Target, thioredoxin from Gammaproteobacteria: MPVLVDFWAPWCGPCVGFAPVYAEVAESAQTQLRFLKLDTQAHPQSGAAFGIRSIPTLILFHQGKEVTRLSGALPKLQFQQWLVEQLQALN

Starting binder, a nanobody (VHH): QLQLVESGGGLVQAGGSMRLSCAASRNVSTFLLGWHRQAPGKQRELVAKIYRTSTDYADSVKGRFTISRDNTKNTVYLQMNSLKVEDTAVYYCAARDLEPLVAYWGQGTQVTVSS

This is the structural model for those sequences.
């Protein structure tokens, strides 16, 4: 099962604004991929290890490998469109 | 399940026009609909997509191609004008459900543009 990780921080306004969008999509798609969040303030070495240069950043993992990443917050429709295209490419 | 059937492909001279149709087996009004194409030896690429009234096009076809839909017929169209030899490809209809995140594809229809 693919894993999506939202790299965020509490001080990041766009991250906080994106959180409800992320949660809504996670609720409807949780049987298709795993949705995780990583607080880069609480885990600064993890953010550095993945080369996070801006937040929010979404990284899609499949079979332990990074498949793609997306920087910045998206409206729900654009986020869903991006996800379905990425999941289809994993076939 | 959702089935998609393309039609309207064939041979056309450069500078000509052609209209592709894609009939869906059920209602797709809430789906992201699109056309992709694959030329010999190339990767499949997005040509056009439509969601509700919002459309988007690949740069190579802007101003020449128009995507549209008829929800009463569960059909999406691609109007192709000012055709070029480089538009030669198999054209695929795609329908993407956003909840759940599922994509469906047609079988493809060949478009050949002769000079």
């Amino acid at each position: 099962m693919p894993v999506l990780v939202d790299f965020w921080a509490p001080w990041c306004g766009p991250c906080v604004g994106f959180a409800p969008v992320y949660a809504e999509v996670a609720e409807s798609a949780q049987t298709q991929l795993r949705f995780l969040k990583l607080d880069t303030q609480a885990h600064p070495q993890s953010g550095a290890a993945f080369g996070i240069r801006s937040i929010p950043t979404l990284i899609l993992f499949h079979q332990g490998k990074e498949v793609t990443r997306l920087s910045g917050a998206l409206p729900k429709l654009q986020f869903q469109q991006w996800l379905v295209e990425q999941l289809q490419a994993l076939n | 399940q959702l089935q998609l059937v393309e039609s309207g492909g064939g041979l056309v001279q450069a500078g000509g026009s052609m209209r592709l149709s894609c009939a869906a087996s059920r209602n797709v009004s809430t789906f992201l609909l699109g056309w992709h194409r694959q030329a010999p030896g190339k990767q499949r690429e997005l040509v056009a997509k439509i969601y509700r009234t919002s459309t988007d096009y690949a740069d190579s076809v802007k101003g020449r191609f128009t995507i549209s839909r008829d929800n009463t017929k569960n059909t999406v169209y691609l109007q192709m004008n000012s055709l070029k030899v480089e538009d030669t490809a198999v054209y695929y209809c795609a329908a993407r459900d956003l909840e759940p995140l599922v994509a469906y594809w047609g079988q493809g229809t060949q478009v050949t543009v002769s000079s």

The site is mostly helical, taking in target S28 to Q32 and the helix face from L77 to Q88. Binder CDR3 supplies most of the starting interface: L101 lies against target Q80, L83, V84 and L87, L98 against Q80 and Q81, and R96 against V84 and E85. Outside CDR3, binder L32 meets target Q81, Y51 meets L77, W105 meets Q88, and K49 forms a salt bridge with E85.

Numbering runs sequentially along each chain, with no antibody scheme, and all mutations are in the binder. Structures and outcomes alike are computed rather than measured, so real binding may differ.

## Mutant 1: E99D

E99D, in CDR3, is predicted to be severely damaging. The glutamate rests against target S28, and with aspartate the binder cannot be placed confidently. The charge is kept and the side chain is just one carbon shorter, so this contact does not readily explain the size of the loss.

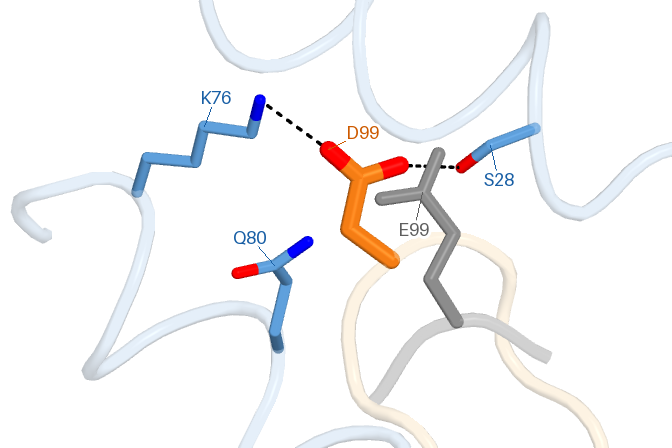
E99D near target S28, K76 and Q80, with the old side chain gray, the new one orange and target residues blue. In every panel, a dashed line is a polar contact in that particular model; the text goes by what most predictions agree on, which may be fewer bonds.

## Mutant 2: L101G

With L101G, predicted affinity decreases sharply. The leucine lies against target Q80, L83, V84 and L87, and its backbone hydrogen-bonds to target Q32. Glycine gives no reliable pose, probably because it leaves this largely hydrophobic patch uncovered and loosens the loop.

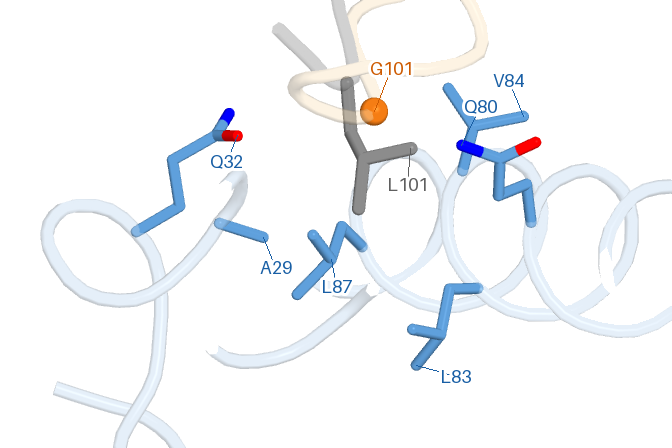
L101G laid onto the parent pose, with target Q32, L83, V84 and L87.

## Mutant 3: R96H, L98I, P100R

Together, the CDR3 mutations R96H, L98I and P100R are predicted to be advantageous, and this mutant becomes the parent sequence. H96 keeps the contact with target V84 but gives up arginine's packing with E85 and hydrogen bond to Q88. I98 retains target Q80 and loses Q81. R100, like the proline before it, only grazes the target.

Elsewhere, binder E99 trades packing for a backbone hydrogen bond to target S28, W105 gains a hydrogen bond to target Q88, and L101 loses its backbone bond to target Q32. No single mutation can be credited.

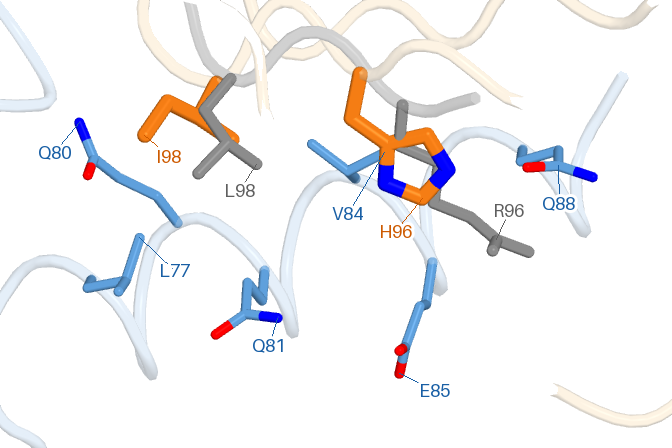
L98I and R96H beside target Q80, Q81, V84, E85 and Q88.

## Mutant 4: L101I

L101I greatly decreases predicted affinity. In the parent sequence, the leucine now reaches target A29 as well as Q80, L83, V84 and L87. Isoleucine is similarly hydrophobic but branches closer to the backbone, and its lack of a dependable pose suggests that this pocket selects for shape.

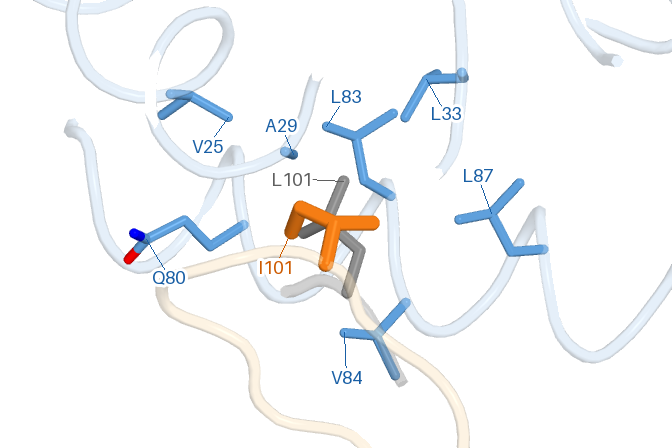
L101I among target A29, Q80, L83, V84 and L87.

## Mutant 5: I98L

Predicted affinity increases with the reversion I98L, which is carried forward. Isoleucine packs only against target Q80, whereas leucine also recovers Q81 and adds a backbone hydrogen bond to Q80. Moving the branch outward may let the loop settle against the helix. The parent sequence now differs from the start only by R96H and P100R, so that pair accounts for the gain so far.

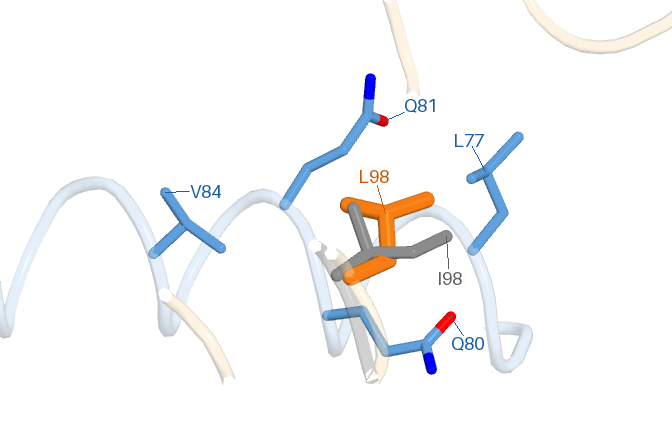
I98L beside target L77, Q80, Q81 and V84.

## Mutant 6: L32Y

In CDR1, L32Y is predicted to be strongly damaging. Tyrosine keeps leucine's contact with target Q81 and adds L77, while binder H96 gains a hydrogen bond to target Q81. These added contacts do not explain the loss, though the ring may be too bulky here.

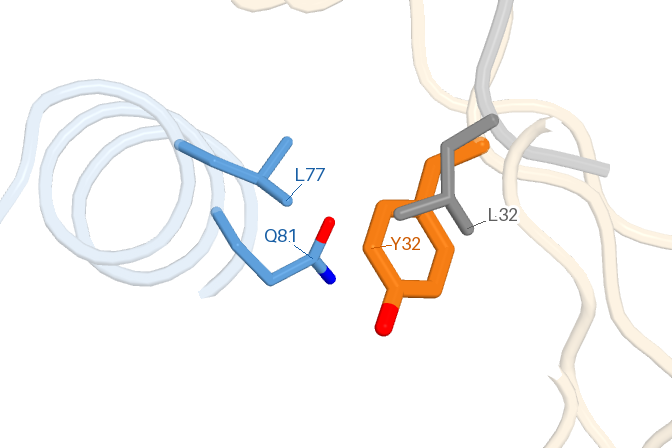
L32Y beside target L77 and Q81.

## Mutant 7: K49N

The CDR2 mutation K49N decreases predicted affinity. The lysine by now only brushes target Q81, while asparagine hydrogen-bonds to it and packs against target L77. The binder shifts, bringing its H36 to target Q81 and its L46 and D56 to target Q78. In exchange, L98 loses its backbone bond to target Q80, and L101 loses target A29 and Q80. The disturbance to CDR3 seems to outweigh the new contacts.

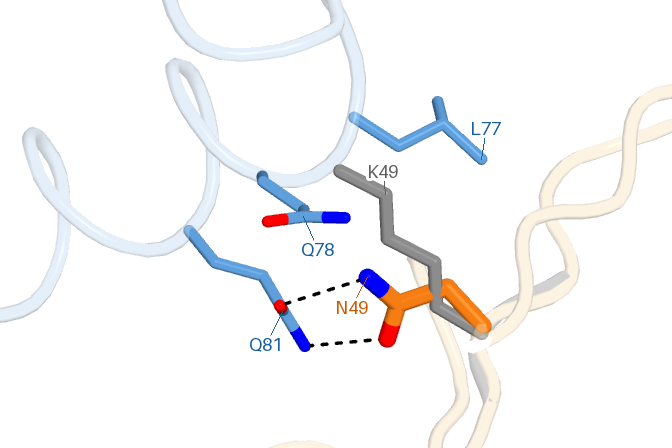
K49N with target L77, Q78 and Q81, the parent binder laid onto the new pose.

## Mutant 8: L101G

On the current parent sequence, L101G is again predicted to be highly damaging. The side chain spanning target A29, Q80, L83, V84 and L87 is gone, and no convincing pose remains. H96 and R100 evidently cannot compensate.

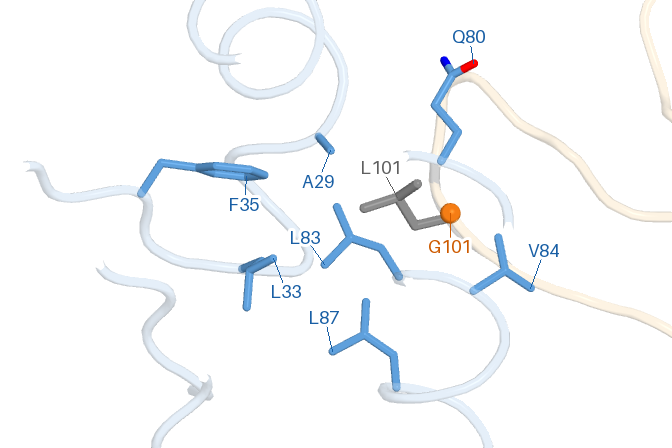
L101G laid onto the parent pose, with target A29, L83, V84 and L87.

## Mutant 9: L32V

L32V is predicted to be tolerated, with about the same affinity, and is not carried forward. Leucine packs against target Q81, whereas valine only skims L77 and Q81. Binder L98 picks up target L77, which may offset the smaller side chain.

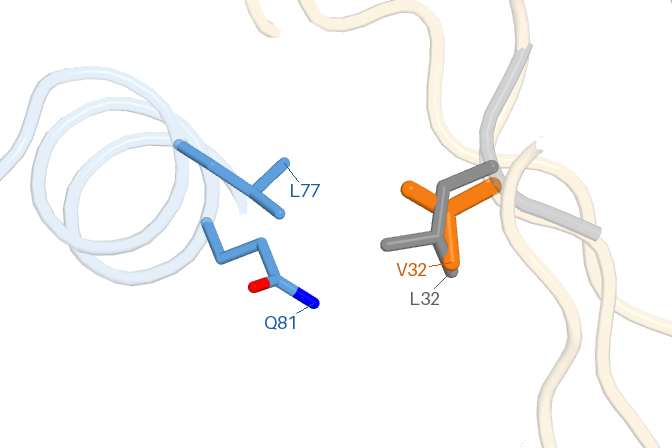
L32V beside target L77 and Q81.

## Mutant 10: L98N

L98N brings a large decrease in predicted affinity. Leucine lies along target Q80 and Q81 with a backbone bond to Q80, but the asparagine mutant has no trustworthy placement. Although glutamines have polar tips, their methylene groups offer a nonpolar surface that probably suits leucine better.

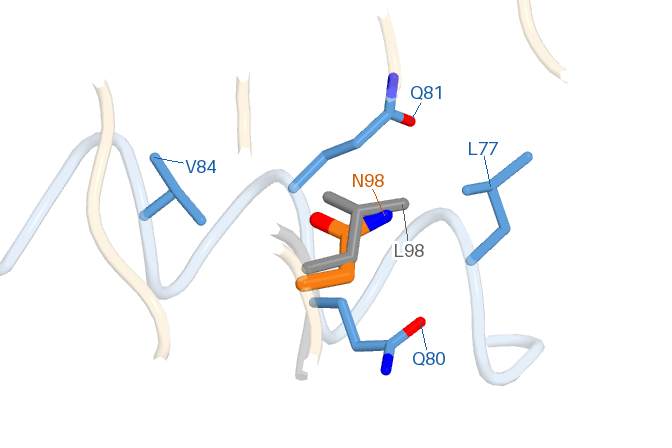
L98N laid onto the parent pose, with target L77, Q80, Q81 and V84.

## Mutant 11: K49S, E99Y, V102Y

The combination of K49S, E99Y and V102Y is predicted to be very damaging. In the parent sequence, K49 and V102 make only glancing contact, and E99 has its backbone bond to target S28. The mutant cannot be docked with confidence. Two new rings near binder L101 could distort CDR3, but their effects cannot be separated from that of K49S.

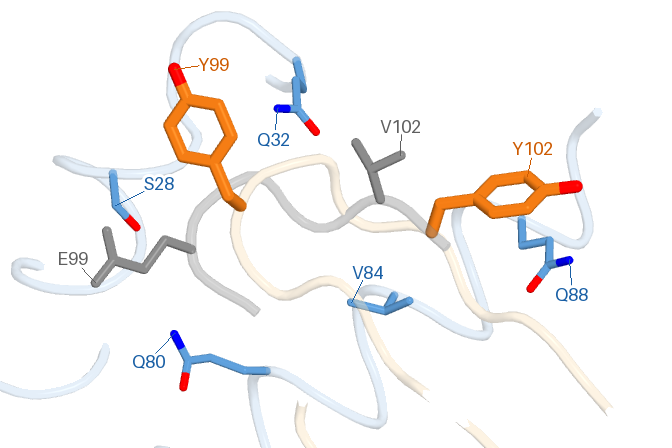
E99Y and V102Y near target S28, Q32, V84 and Q88.

## Mutant 12: R52D, H96R, R100G

With R52D, H96R and R100G, predicted affinity decreases. Position 52 in CDR2 has no consistent target contact as either residue, R96 meets target V84 as histidine does, and G100 stays marginal. Binder E99 even gains a salt bridge to target K76. The contacts leave the loss unexplained, although altered charge or loop flexibility could contribute.

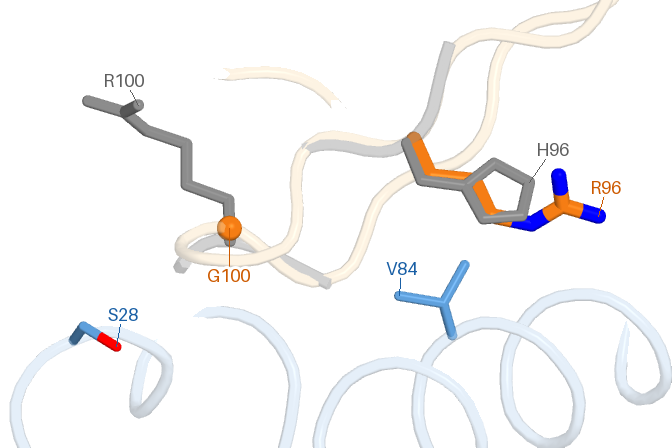
H96R and R100G with target S28 and V84.

## Mutant 13: H96V

H96V is predicted to be damaging. Histidine sits against target V84, whereas valine meets target P14 in a different binding pose. Hydrophobicity alone does not appear sufficient to hold position 96 on the helix, and valine may lack the reach.

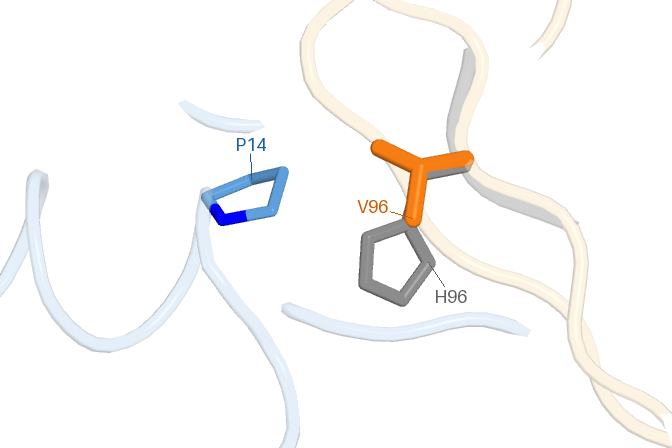
H96V with target P14, the parent binder laid onto the new pose.

## Mutant 14: K49T, L98T, E99S

Combining K49T, L98T and E99S decreases predicted affinity steeply. No reliable pose replaces the one in which L98 engages target Q80 and Q81 and E99 bonds to target S28. Losing the leucine is a plausible cause, given L98N, but this mutant does not isolate it.

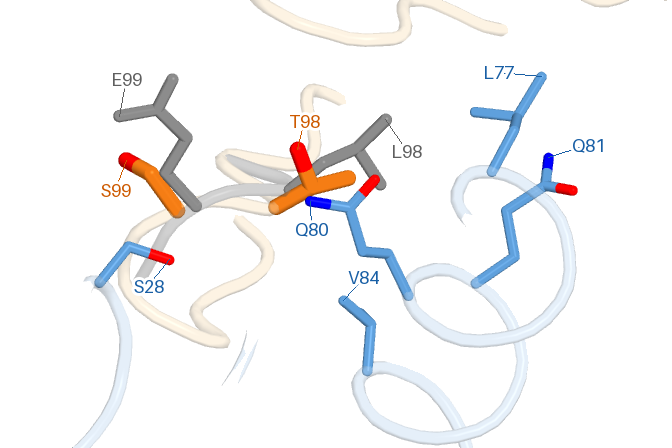
L98T and E99S laid onto the parent pose, with target S28, Q80 and Q81.

## Mutant 15: L101M

L101M is predicted to be severely damaging. Methionine could in principle cover the same surface around target A29, L83, V84 and L87, yet the binder's placement becomes uncertain. A flexible, unbranched chain seems a poor substitute for leucine's forked end.

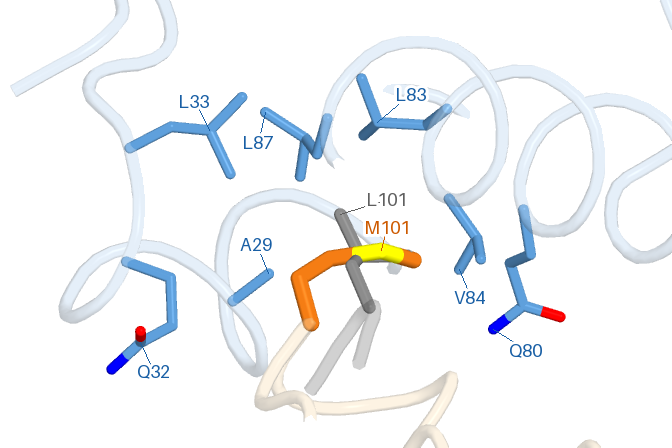
L101M among target A29, Q80, L83, V84 and L87.

## Mutant 16: L98Y

For L98Y, predicted affinity decreases greatly. Leucine's fit along target Q80 and Q81 gives way to a complex with no well-defined pose. The rigid aromatic ring may be too large to let the loop backbone approach the helix.

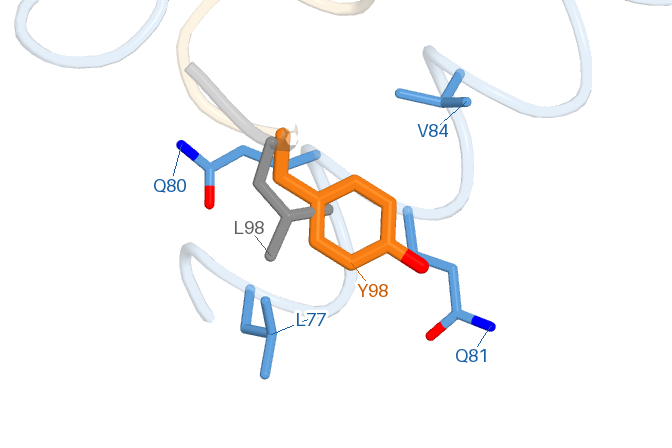
L98Y beside target L77, Q80, Q81 and V84.

## Mutant 17: E99D

E99D is predicted to be advantageous this time and enters the parent sequence. Aspartate keeps glutamate's backbone hydrogen bond to target S28, so the contacts show no clear source of the gain. This mutant differs from mutant 1 only by H96 and R100. With that pair present, position 99 engages target S28 through a backbone bond instead of packing, which may make the longer side chain unnecessary.

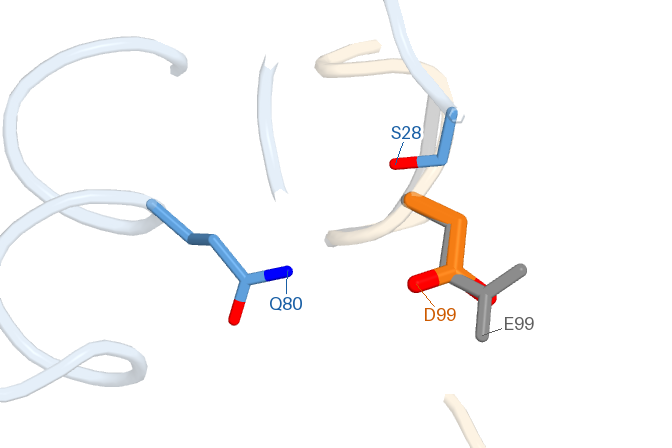
E99D beside target S28 and Q80.

## Mutant 18: H96D

H96D sharply decreases predicted affinity. The contact with target V84 is lost, and the binder adopts another pose in which aspartate lies just within reach of target G13 and P14. As with valine, a short side chain may fail to support the original arrangement, and a carboxylate is a poor partner for a nonpolar surface.

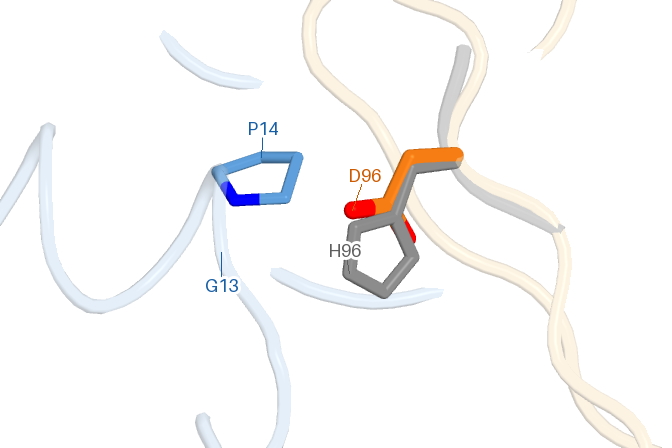
H96D with target G13 and P14, the parent binder laid onto the new pose.

## Mutant 19: Y51F, D99S, A103V

Y51F, D99S and A103V together are predicted to be highly damaging. In the parent sequence, Y51 rests on target L77, D99 bonds to target S28, and A103 lightly touches target V84 and Q88. The mutant removes a phenolic hydroxyl and a charge, adds bulk at 103, and has no credible pose. Which change is responsible is unresolved.

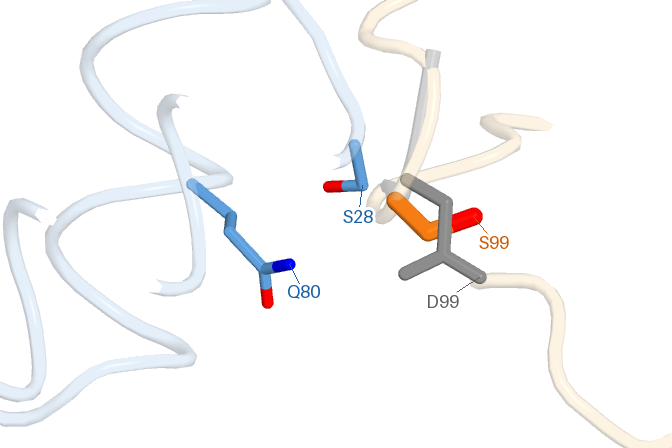
D99S beside target S28 and Q80.

## What the predictions favor

The best design is mutant 17, carrying R96H, E99D and P100R: QLQLVESGGGLVQAGGSMRLSCAASRNVSTFLLGWHRQAPGKQRELVAKIYRTSTDYADSVKGRFTISRDNTKNTVYLQMNSLKVEDTAVYYCAAHDLDRLVAYWGQGTQVTVSS

Its predicted affinity is far above that of the start, and its interface is modelled with moderate confidence.

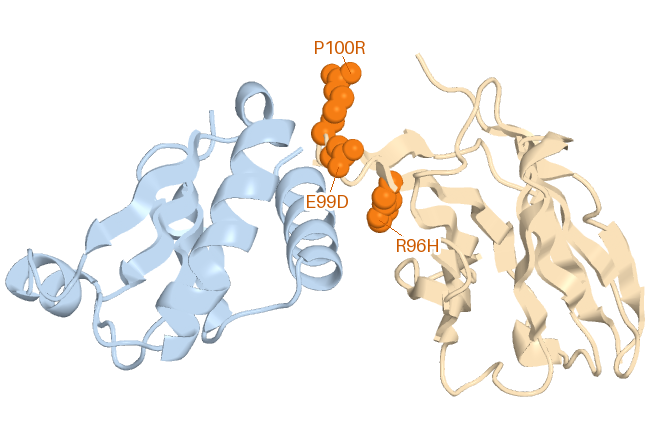
The final complex, with the target pale blue, the binder pale orange, and the R96H, E99D and P100R side chains as orange spheres.

The predictions favor a CDR3 that presents two leucines to the target helices. L101 fills the patch formed by target A29, Q80, L83, V84 and L87, where even isoleucine and methionine do badly. L98 lies along target Q80 and Q81, and is preferred to isoleucine and strongly preferred to asparagine or tyrosine. Around them, the favored loop has histidine at 96 against target V84, accompanied by arginine at 100. Aspartate at 99, with its backbone bond to target S28, helps in that setting but not in the starting loop.

At the edges, binder position 32 suits a modest aliphatic residue, leucine or valine, near target Q81. Binder Y51 covers target L77 and W105 engages target Q88, although neither is tested alone. The changes to avoid are replacing either CDR3 leucine, placing valine or aspartate at 96 or tyrosine at 32, and gaining peripheral hydrogen bonds at the expense of CDR3 packing, as K49N does.